# Reading a minibinder's interface with an Algoriphagus sigma factor

The starting design is a 66-residue minibinder that lays two helices against a helical surface of its target, an ECF-subfamily RNA polymerase sigma-70 factor from Algoriphagus.

Target sequence: MSTFQSTAHFEQVFKDNWELMYQSAYSKIGDQSIVEDMLQEIFIDIWQRRASLEIKSGIKGYLLTAVKYQVMRHFDELAKSRATRSDTLPESFYEEDIFGFDELYKEIEIAVEMLPARSQLIFRMSRLEGYSVDEIADKLKISPQTVHNQLSKSLKILRGELKHLAPALAIYLVA

Starting design: SAELERRAAEAKANLLKKLTEYFAQERRAKENGSKGEKDELDRKFDELILALFAFVVADFKVRRAQ

Modelled complex:
Amino acid sequence: MSTFQSTAHFEQVFKDNWELMYQSAYSKIGDQSIVEDMLQEIFIDIWQRRASLEIKSGIKGYLLTAVKYQVMRHFDELAKSRATRSDTLPESFYEEDIFGFDELYKEIEIAVEMLPARSQLIFRMSRLEGYSVDEIADKLKISPQTVHNQLSKSLKILRGELKHLAPALAIYLVA
Amino acid sequence: SAELERRAAEAKANLLKKLTEYFAQERRAKENGSKGEKDELDRKFDELILALFAFVVADFKVRRAQ
Repeated sequence: MSTFQSTAHFEQVFKDNWELMYQSAYSKIGDQSIVEDMLQEIFIDIWQRRASLEIKSGIKGYLLTAVKYQVMRHFDELAKSRATRSDTLPESFYEEDIFGFDELYKEIEIAVEMLPARSQLIFRMSRLEGYSVDEIADKLKISPQTVHNQLSKSLKILRGELKHLAPALAIYLVA
Repeated sequence: SAELERRAAEAKANLLKKLTEYFAQERRAKENGSKGEKDELDRKFDELILALFAFVVADFKVRRAQ
């Protein structure tokens, strides 16, 4: 089933989740006006993408992920506008609001979706479906060397996309 | 099932090991910015990524079985 089937369904999802999203953002930002604008931007963005948007992990998790991204972007933009650039976010932000299983799976899926199509297929076959290099080469009618090259390409891209997760993984796994 | 939970626990333990190794290498690369230490950091991160995906798959199977 599509996640957002009608305007009324979208409005109900917004109403059901607004307070949770607000408290998540407000606990980090502490400014009502900024948080309200941020939530409005989130819902406008989702509304604009609604025809192609399929949420598999659950609406609540998806919305909280969107809040965490917007809060992160808010602090990144604030740092750039006021001083020498800094990519560092507060550790408490990562500890309390970013990491549950839904957030981890979302980050991973987003990164895999960014892989070029051929690299992505081979990566999914290898790492998610458990096929060996030789099995992949046979099924796709390509050389094992081509499979190795595509997997190496995927790891290089994922390195850039997922490097920010390492500190948060430590917190998640210890908990 | 018990077998799925065992596999997830093993994947988690390996992920923690690779994470520890990654942070140790990150410190070495920060203290000594040579190309060799930077190349090793990339290799450790690749190992970390592979362990992460192995854990995610194992954990997902446990969650679906519940």

On binder helix 1, Lys12, Leu15 and Leu16 gather around target Leu173, while Leu19 meets target Ala166, Leu169 and Ala170. Helix 2 presents a hydrophobic stripe that includes Phe45, Leu52 and Phe53, and its Asp42 and Asp46 form salt bridges with target Arg159.

Every structure and binding outcome here is computed, not measured. Each design is compared with its parent, the best design so far.

## Design 1: p.Phe60Met

Is p.Phe60Met tolerated without loss of predicted affinity?

Result: Yes, and predicted affinity even improves. On helix 2, Phe60 only grazes target Tyr105, whereas methionine settles against both target Phe101 and Tyr105. A flexible chain probably fits these rings better than another rigid ring does. The edit is kept.

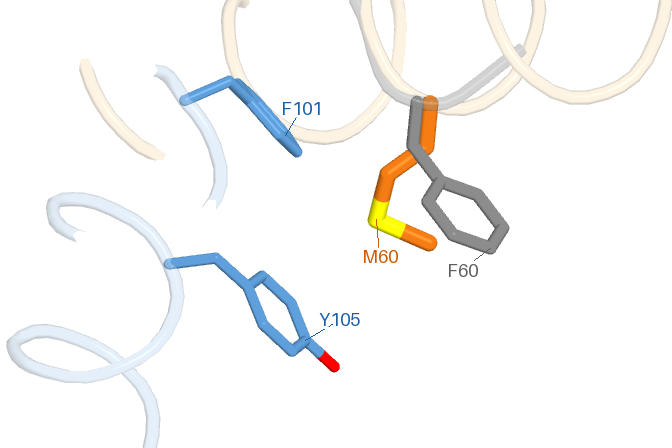
p.Phe60Met, with the old side chain gray, the new one orange, and target Phe101 and Tyr105 blue. Each close-up shows one of several predicted models, with close polar atoms joined by dashes; a bond that most other predictions lack is treated as absent in the text.

## Design 2: p.Arg27Tyr

Does p.Arg27Tyr do anything to modelled binding at all?

Result: Not really, it is predicted to be neutral. Neither side chain at this helix 1 position holds a steady target contact, which may be why losing the charge matters little. The parent stays.

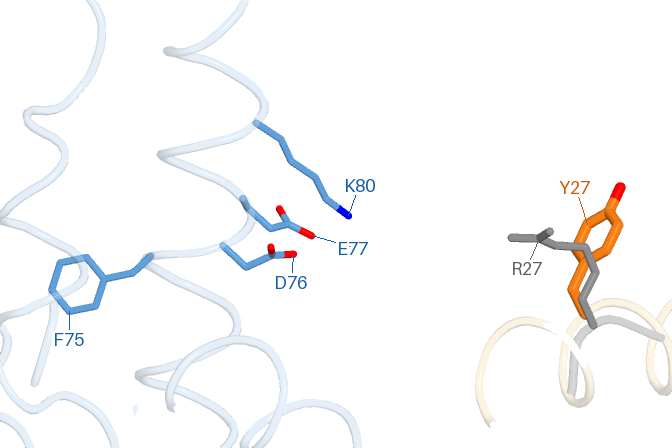
p.Arg27Tyr, shown with target Phe75, Asp76, Glu77 and Lys80.

## Design 3: p.Lys12Arg/p.Phe55Tyr

How should p.Lys12Arg/p.Phe55Tyr rank against the parent in predicted binding?

Result: Above it. Arg12 keeps lysine's contact with target Leu173 and adds hydrogen bonds to the backbone of target Tyr172 and Leu173. On helix 2, Tyr55 rests against target Phe101, Leu104 and Tyr172, which phenylalanine only brushes, and hydrogen-bonds to that tyrosine. Either edit could be responsible, and both carry forward.

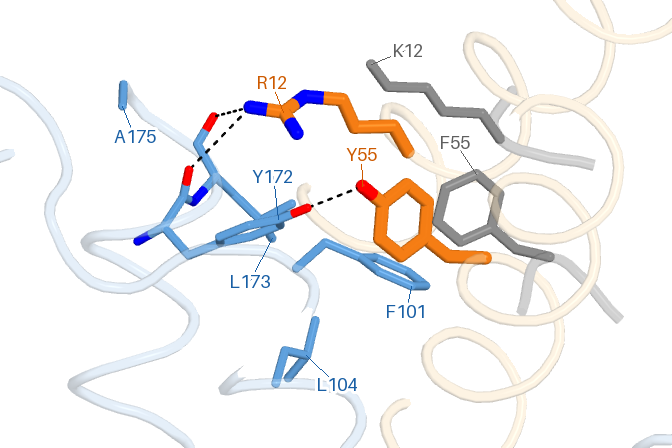
p.Lys12Arg/p.Phe55Tyr, with target Phe101, Leu104, Tyr172 and Leu173.

## Design 4: p.Phe45Tyr/p.Arg63Glu

For predicted binding, is p.Phe45Tyr/p.Arg63Glu an upgrade or a downgrade?

Result: A large downgrade. In the parent, Phe45 lies against target Arg159, Leu162 and Lys163, and Arg63 against target Phe101. The variant cannot be placed reliably, so a poorly accommodated hydroxyl and the reversed charge are only possible causes.

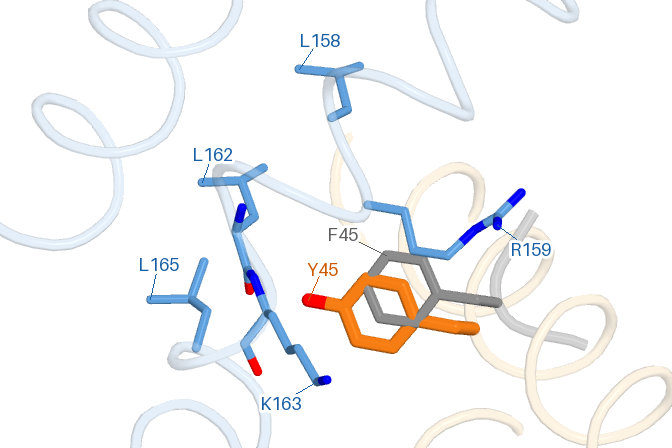
p.Phe45Tyr, with target Arg159, Leu162 and Lys163.

## Design 5: p.Asp42Met/p.Leu52Met

If you tried p.Asp42Met/p.Leu52Met, what would you anticipate?

Result: A decline in predicted binding. Met42 still touches target Arg159 but cannot form aspartate's salt bridge. Met52 keeps target Leu169 while losing leucine's contacts with target Leu104 and Ile108. A new salt bridge from binder Arg63 to target Asp102 apparently fails to compensate.

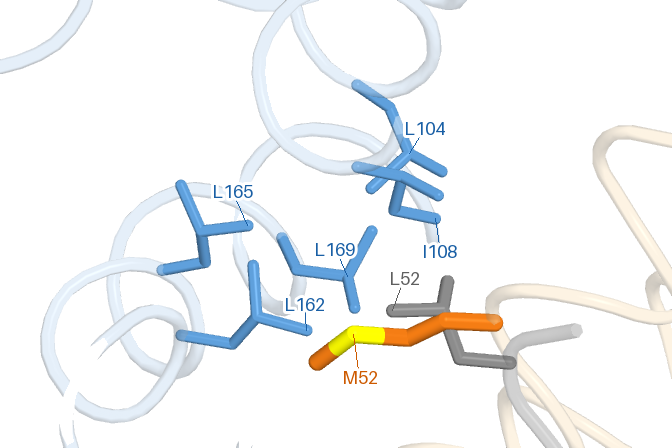
p.Leu52Met, with target Leu104, Ile108 and Leu169.

## Design 6: p.Leu52Phe/p.Arg63Tyr

Can the binder take p.Leu52Phe/p.Arg63Tyr without losing predicted affinity?

Result: No, the predicted loss is large. Phe52 adds a contact with target Tyr105, but Tyr63 loses arginine's hold on target Phe101. The binder shifts, its Ile49 leaves target Leu155 and Leu158, and its Tyr55 loses the hydrogen bond to target Tyr172. The bulkier ring at 52 may displace helix 2.

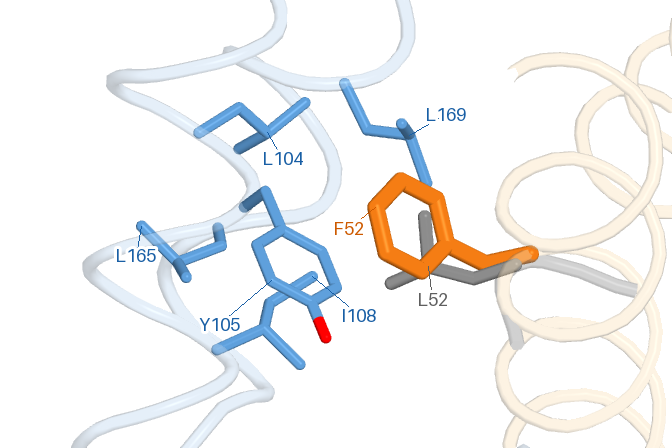
p.Leu52Phe, with target Leu104, Tyr105, Ile108 and Leu169.

## Design 7: p.Leu19Ala/p.Ala24Leu

Does p.Leu19Ala/p.Ala24Leu affect modelled binding?

Result: Yes, it weakens it greatly in the prediction, and no dependable pose emerges. Alanine is probably too short to replace Leu19 against target Ala166, Leu169 and Ala170. Binder Ala24 has no steady target contact in the parent, though its edit may also contribute.

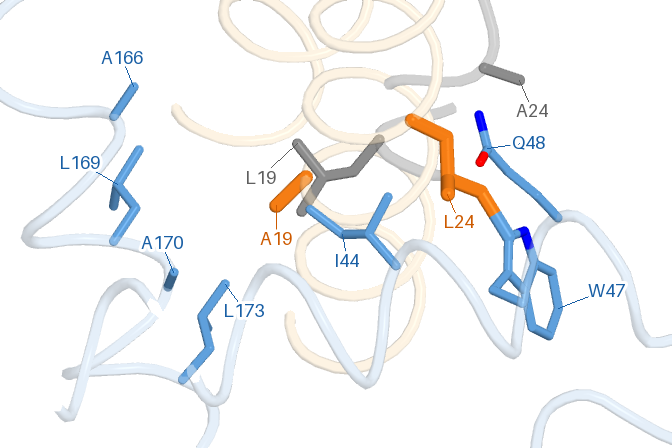
p.Leu19Ala/p.Ala24Leu, with target Trp47, Ala166, Leu169 and Ala170.

## Design 8: p.Val56Leu

Where does p.Val56Leu rank in predicted binding?

Result: Far below the parent. On helix 2, leucine keeps valine's contacts with target Phe101 and Ile108 but trades target Tyr105 for Leu104. Binder Leu52 loses target Leu104, and binder Tyr55 loses target Phe101, suggesting that the longer chain disturbs its neighbors in this parent.

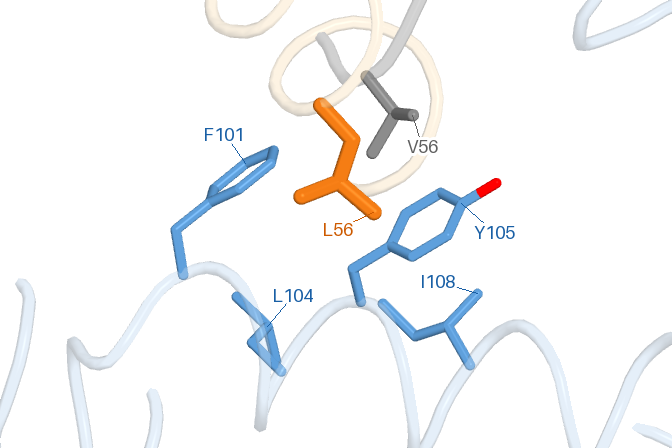
p.Val56Leu, with target Phe101, Leu104, Tyr105 and Ile108.

## Design 9: p.Leu50Arg/p.Leu52Glu

Is p.Leu50Arg/p.Leu52Glu a step up or down for predicted binding?

Result: A long step down. The parent's Leu50 meets target Arg127 and Leu155, and its Leu52 sits among hydrophobic side chains. The variant's placement is uncertain, but putting arginine beside arginine and burying glutamate are both plausible costs.

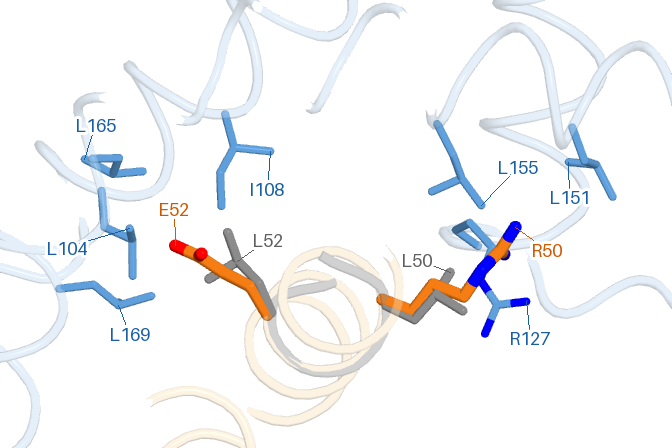
p.Leu50Arg/p.Leu52Glu, with target Ile108, Arg127, Leu155 and Leu169.

## Design 10: p.Phe45Val

What would you expect from p.Phe45Val?

Result: A decline in computed binding. Valine retains target Arg159 but loses the ring's contacts with target Leu162 and Lys163. Being hydrophobic seems insufficient here without the reach to span that patch.

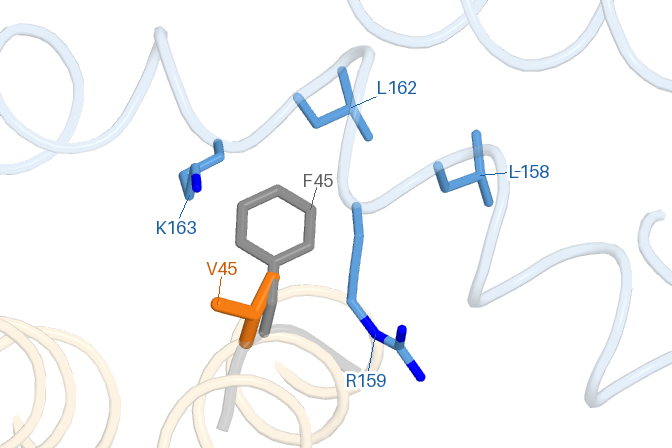
p.Phe45Val, with target Leu158, Arg159, Leu162 and Lys163.

## Design 11: p.Leu19Met

Is p.Leu19Met tolerated with predicted affinity intact?

Result: No, predicted affinity falls sharply. Methionine keeps target Leu169 and Ala170 but loses target Ala166. Leucine's branched shape may fit better, although this modest contact change hardly explains so large a drop.

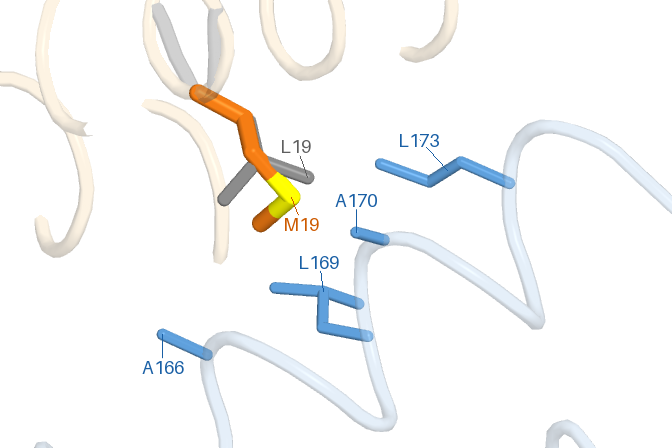
p.Leu19Met, with target Ala166, Leu169, Ala170 and Leu173.

## Design 12: p.Leu19Ala/p.Leu50Lys

Does p.Leu19Ala/p.Leu50Lys make any difference?

Result: Yes, modelled binding is much weaker. With no trustworthy pose, the reasons are inferred from the parent: alanine would strip away Leu19's packing, and Lys50 would bring positive charge near target Arg127.

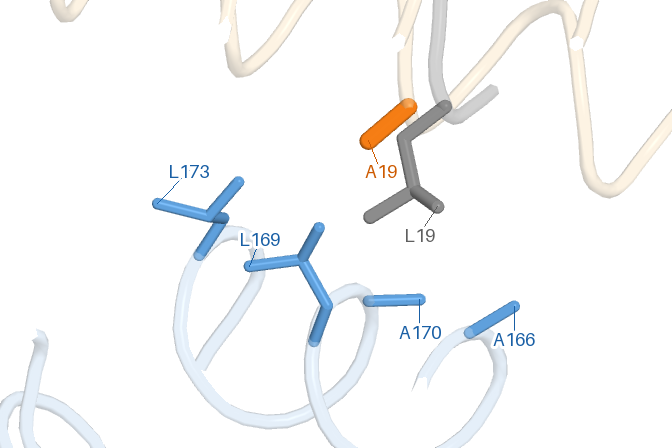
p.Leu19Ala, with target Ala166, Leu169, Ala170 and Leu173.

## Design 13: p.Leu16Gly/p.Asp59Glu

How should p.Leu16Gly/p.Asp59Glu rank in predicted binding?

Result: Above the parent. Gly16 gives up most of leucine's contact with target Leu173, while Glu59 touches target Phe101 as aspartate does. Nearby, binder Ala13 gains target Ser27, and binder Lys17 meets target Gly30 and forms a backbone-to-backbone hydrogen bond with target Ile29. Removing a side chain may let helix 1 approach this region, but neither edit is tested alone. Both carry forward.

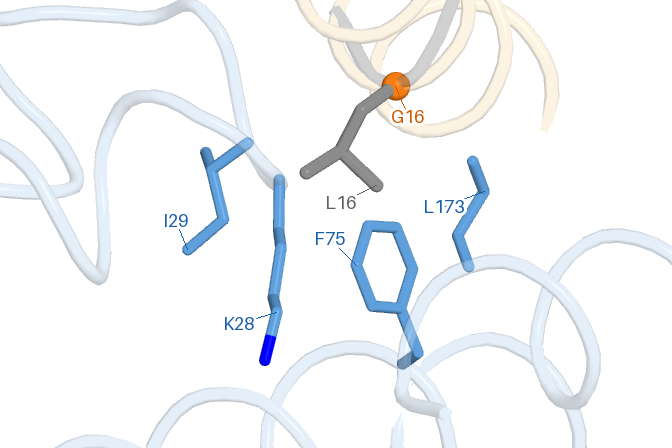
p.Leu16Gly, with target Lys28, Ile29, Phe75 and Leu173.

## Design 14: p.Phe23Val/p.Glu59Leu

For modelled binding, is p.Phe23Val/p.Glu59Leu an upgrade or a downgrade?

Result: A downgrade. In the new parent, Phe23 on helix 1 reaches target Leu78, Arg82 and Ala166, and valine holds none of them. Leu59 still meets target Phe101. The missing ring is a plausible cause, though the edits are not separated.

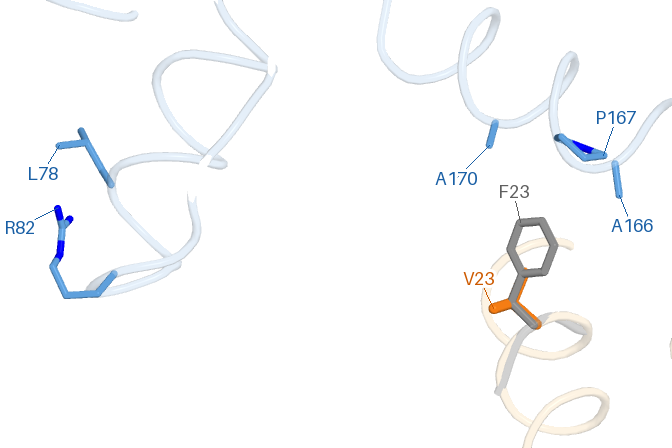
p.Phe23Val, with target Leu78, Arg82 and Ala166.

## Design 15: p.Phe45Met/p.Leu52Phe

What outcome would you anticipate for p.Phe45Met/p.Leu52Phe?

Result: A decline in predicted binding. Met45 keeps target Arg159 and Leu162 but loses Lys163, while Phe52 adds target Leu165 to leucine's contacts. Touching an extra residue need not mean a better fit.

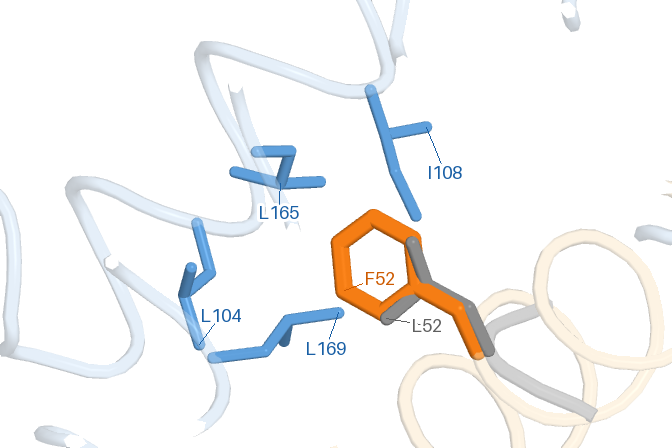
p.Leu52Phe, with target Leu104, Ile108, Leu165 and Leu169.

## Design 16: p.Ala13Ser/p.Leu15Val

Is p.Ala13Ser/p.Leu15Val tolerated?

Result: Yes, with predicted affinity about unchanged. Ser13 keeps target Ser27 and exchanges alanine's packing against target Tyr26 for a hydrogen bond to its backbone, perhaps an even trade. Val15, like leucine, reaches target Leu173. Neither edit is kept.

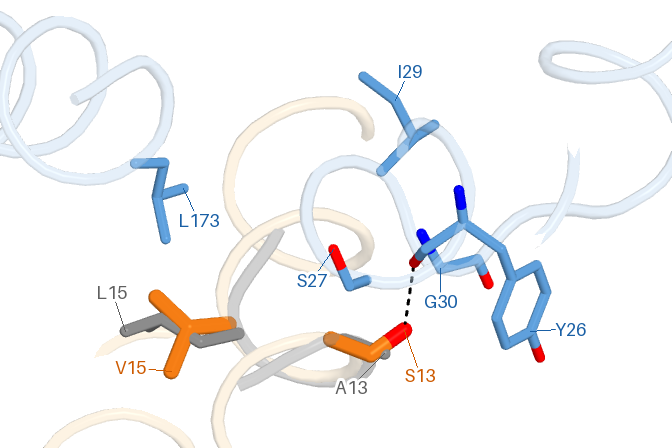
p.Ala13Ser/p.Leu15Val, with target Tyr26, Ser27 and Leu173.

## Design 17: p.Leu15Val/p.Phe23Tyr

Does p.Leu15Val/p.Phe23Tyr change computed binding at all?

Result: Not really, it is about neutral. Val15 now only skims target Leu173. Tyr23 keeps target Leu78 and Ala166 and swaps target Arg82 for Phe75 and Ala79, so either aromatic ring appears to serve. The parent stays.

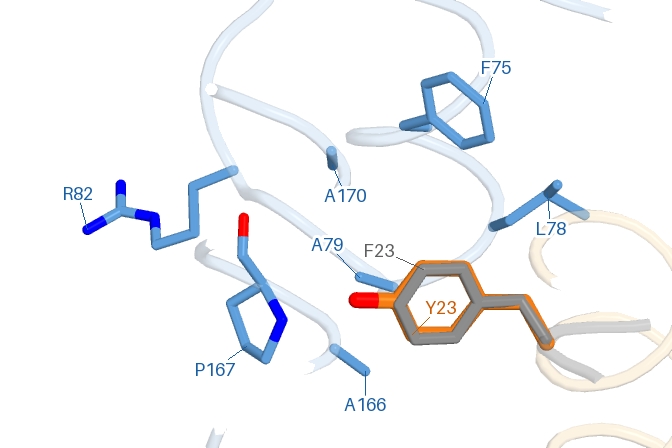
p.Phe23Tyr, with target Phe75, Leu78, Ala79, Arg82 and Ala166.

## Design 18: p.Val56Leu

How does p.Val56Leu rank against the current parent in predicted binding?

Result: About level with it. Leucine keeps target Phe101, Tyr105 and Ile108 and adds target Leu104. Unlike in design 8, its neighbors lose no contacts, which may explain why the same edit is now tolerated. It is not carried forward.

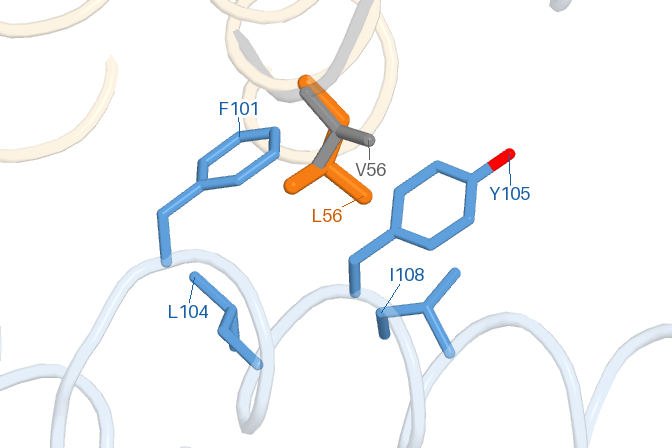
p.Val56Leu, with target Phe101, Leu104, Tyr105 and Ile108.

## What the target wants from a binder

Design 13 is the best overall and ranks far above the start in predicted binding. It carries p.Lys12Arg/p.Leu16Gly/p.Phe55Tyr/p.Asp59Glu/p.Phe60Met.

Final design: SAELERRAAEARANLGKKLTEYFAQERRAKENGSKGEKDELDRKFDELILALFAYVVAEMKVRRAQ

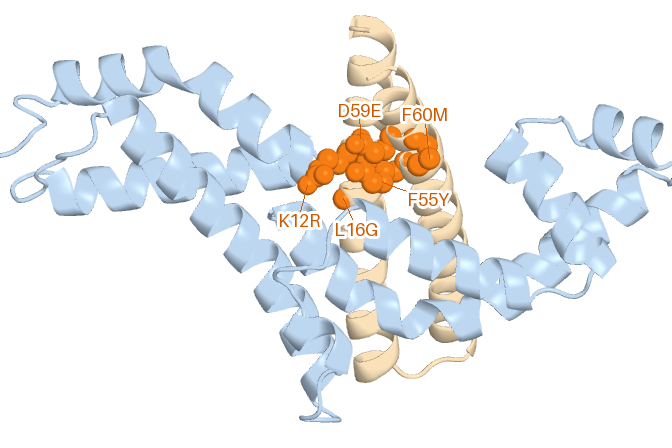
The final complex, with the target pale blue, the binder pale orange and side chains that differ from the start as orange spheres.

The predictions favor a hydrophobic face with closely matched shapes. Single edits support leucine at binder position 19 against target Ala166, Leu169 and Ala170, phenylalanine at 45 across target Arg159, Leu162 and Lys163, and methionine at 60 beside target Phe101 and Tyr105. Paired edits suggest, less firmly, leucines at 50 and 52, an aromatic ring at 23 and an acid at 42 facing target Arg159. Binder Asp46, Ile49 and Phe53 also carry the modelled interface but are never varied.

Around this core, the predictions favor binder Arg12 together with Tyr55, which hydrogen-bond near the target's C terminus, and Gly16 together with Glu59, a pairing that accompanies wider contact along helix 1. They argue against shrinking the hydrophobic anchors, charging positions 50 and 52, or placing a ring at 52. Extra bulk at 56 is costly in one parent and neutral in another, so valine remains the safer predicted choice.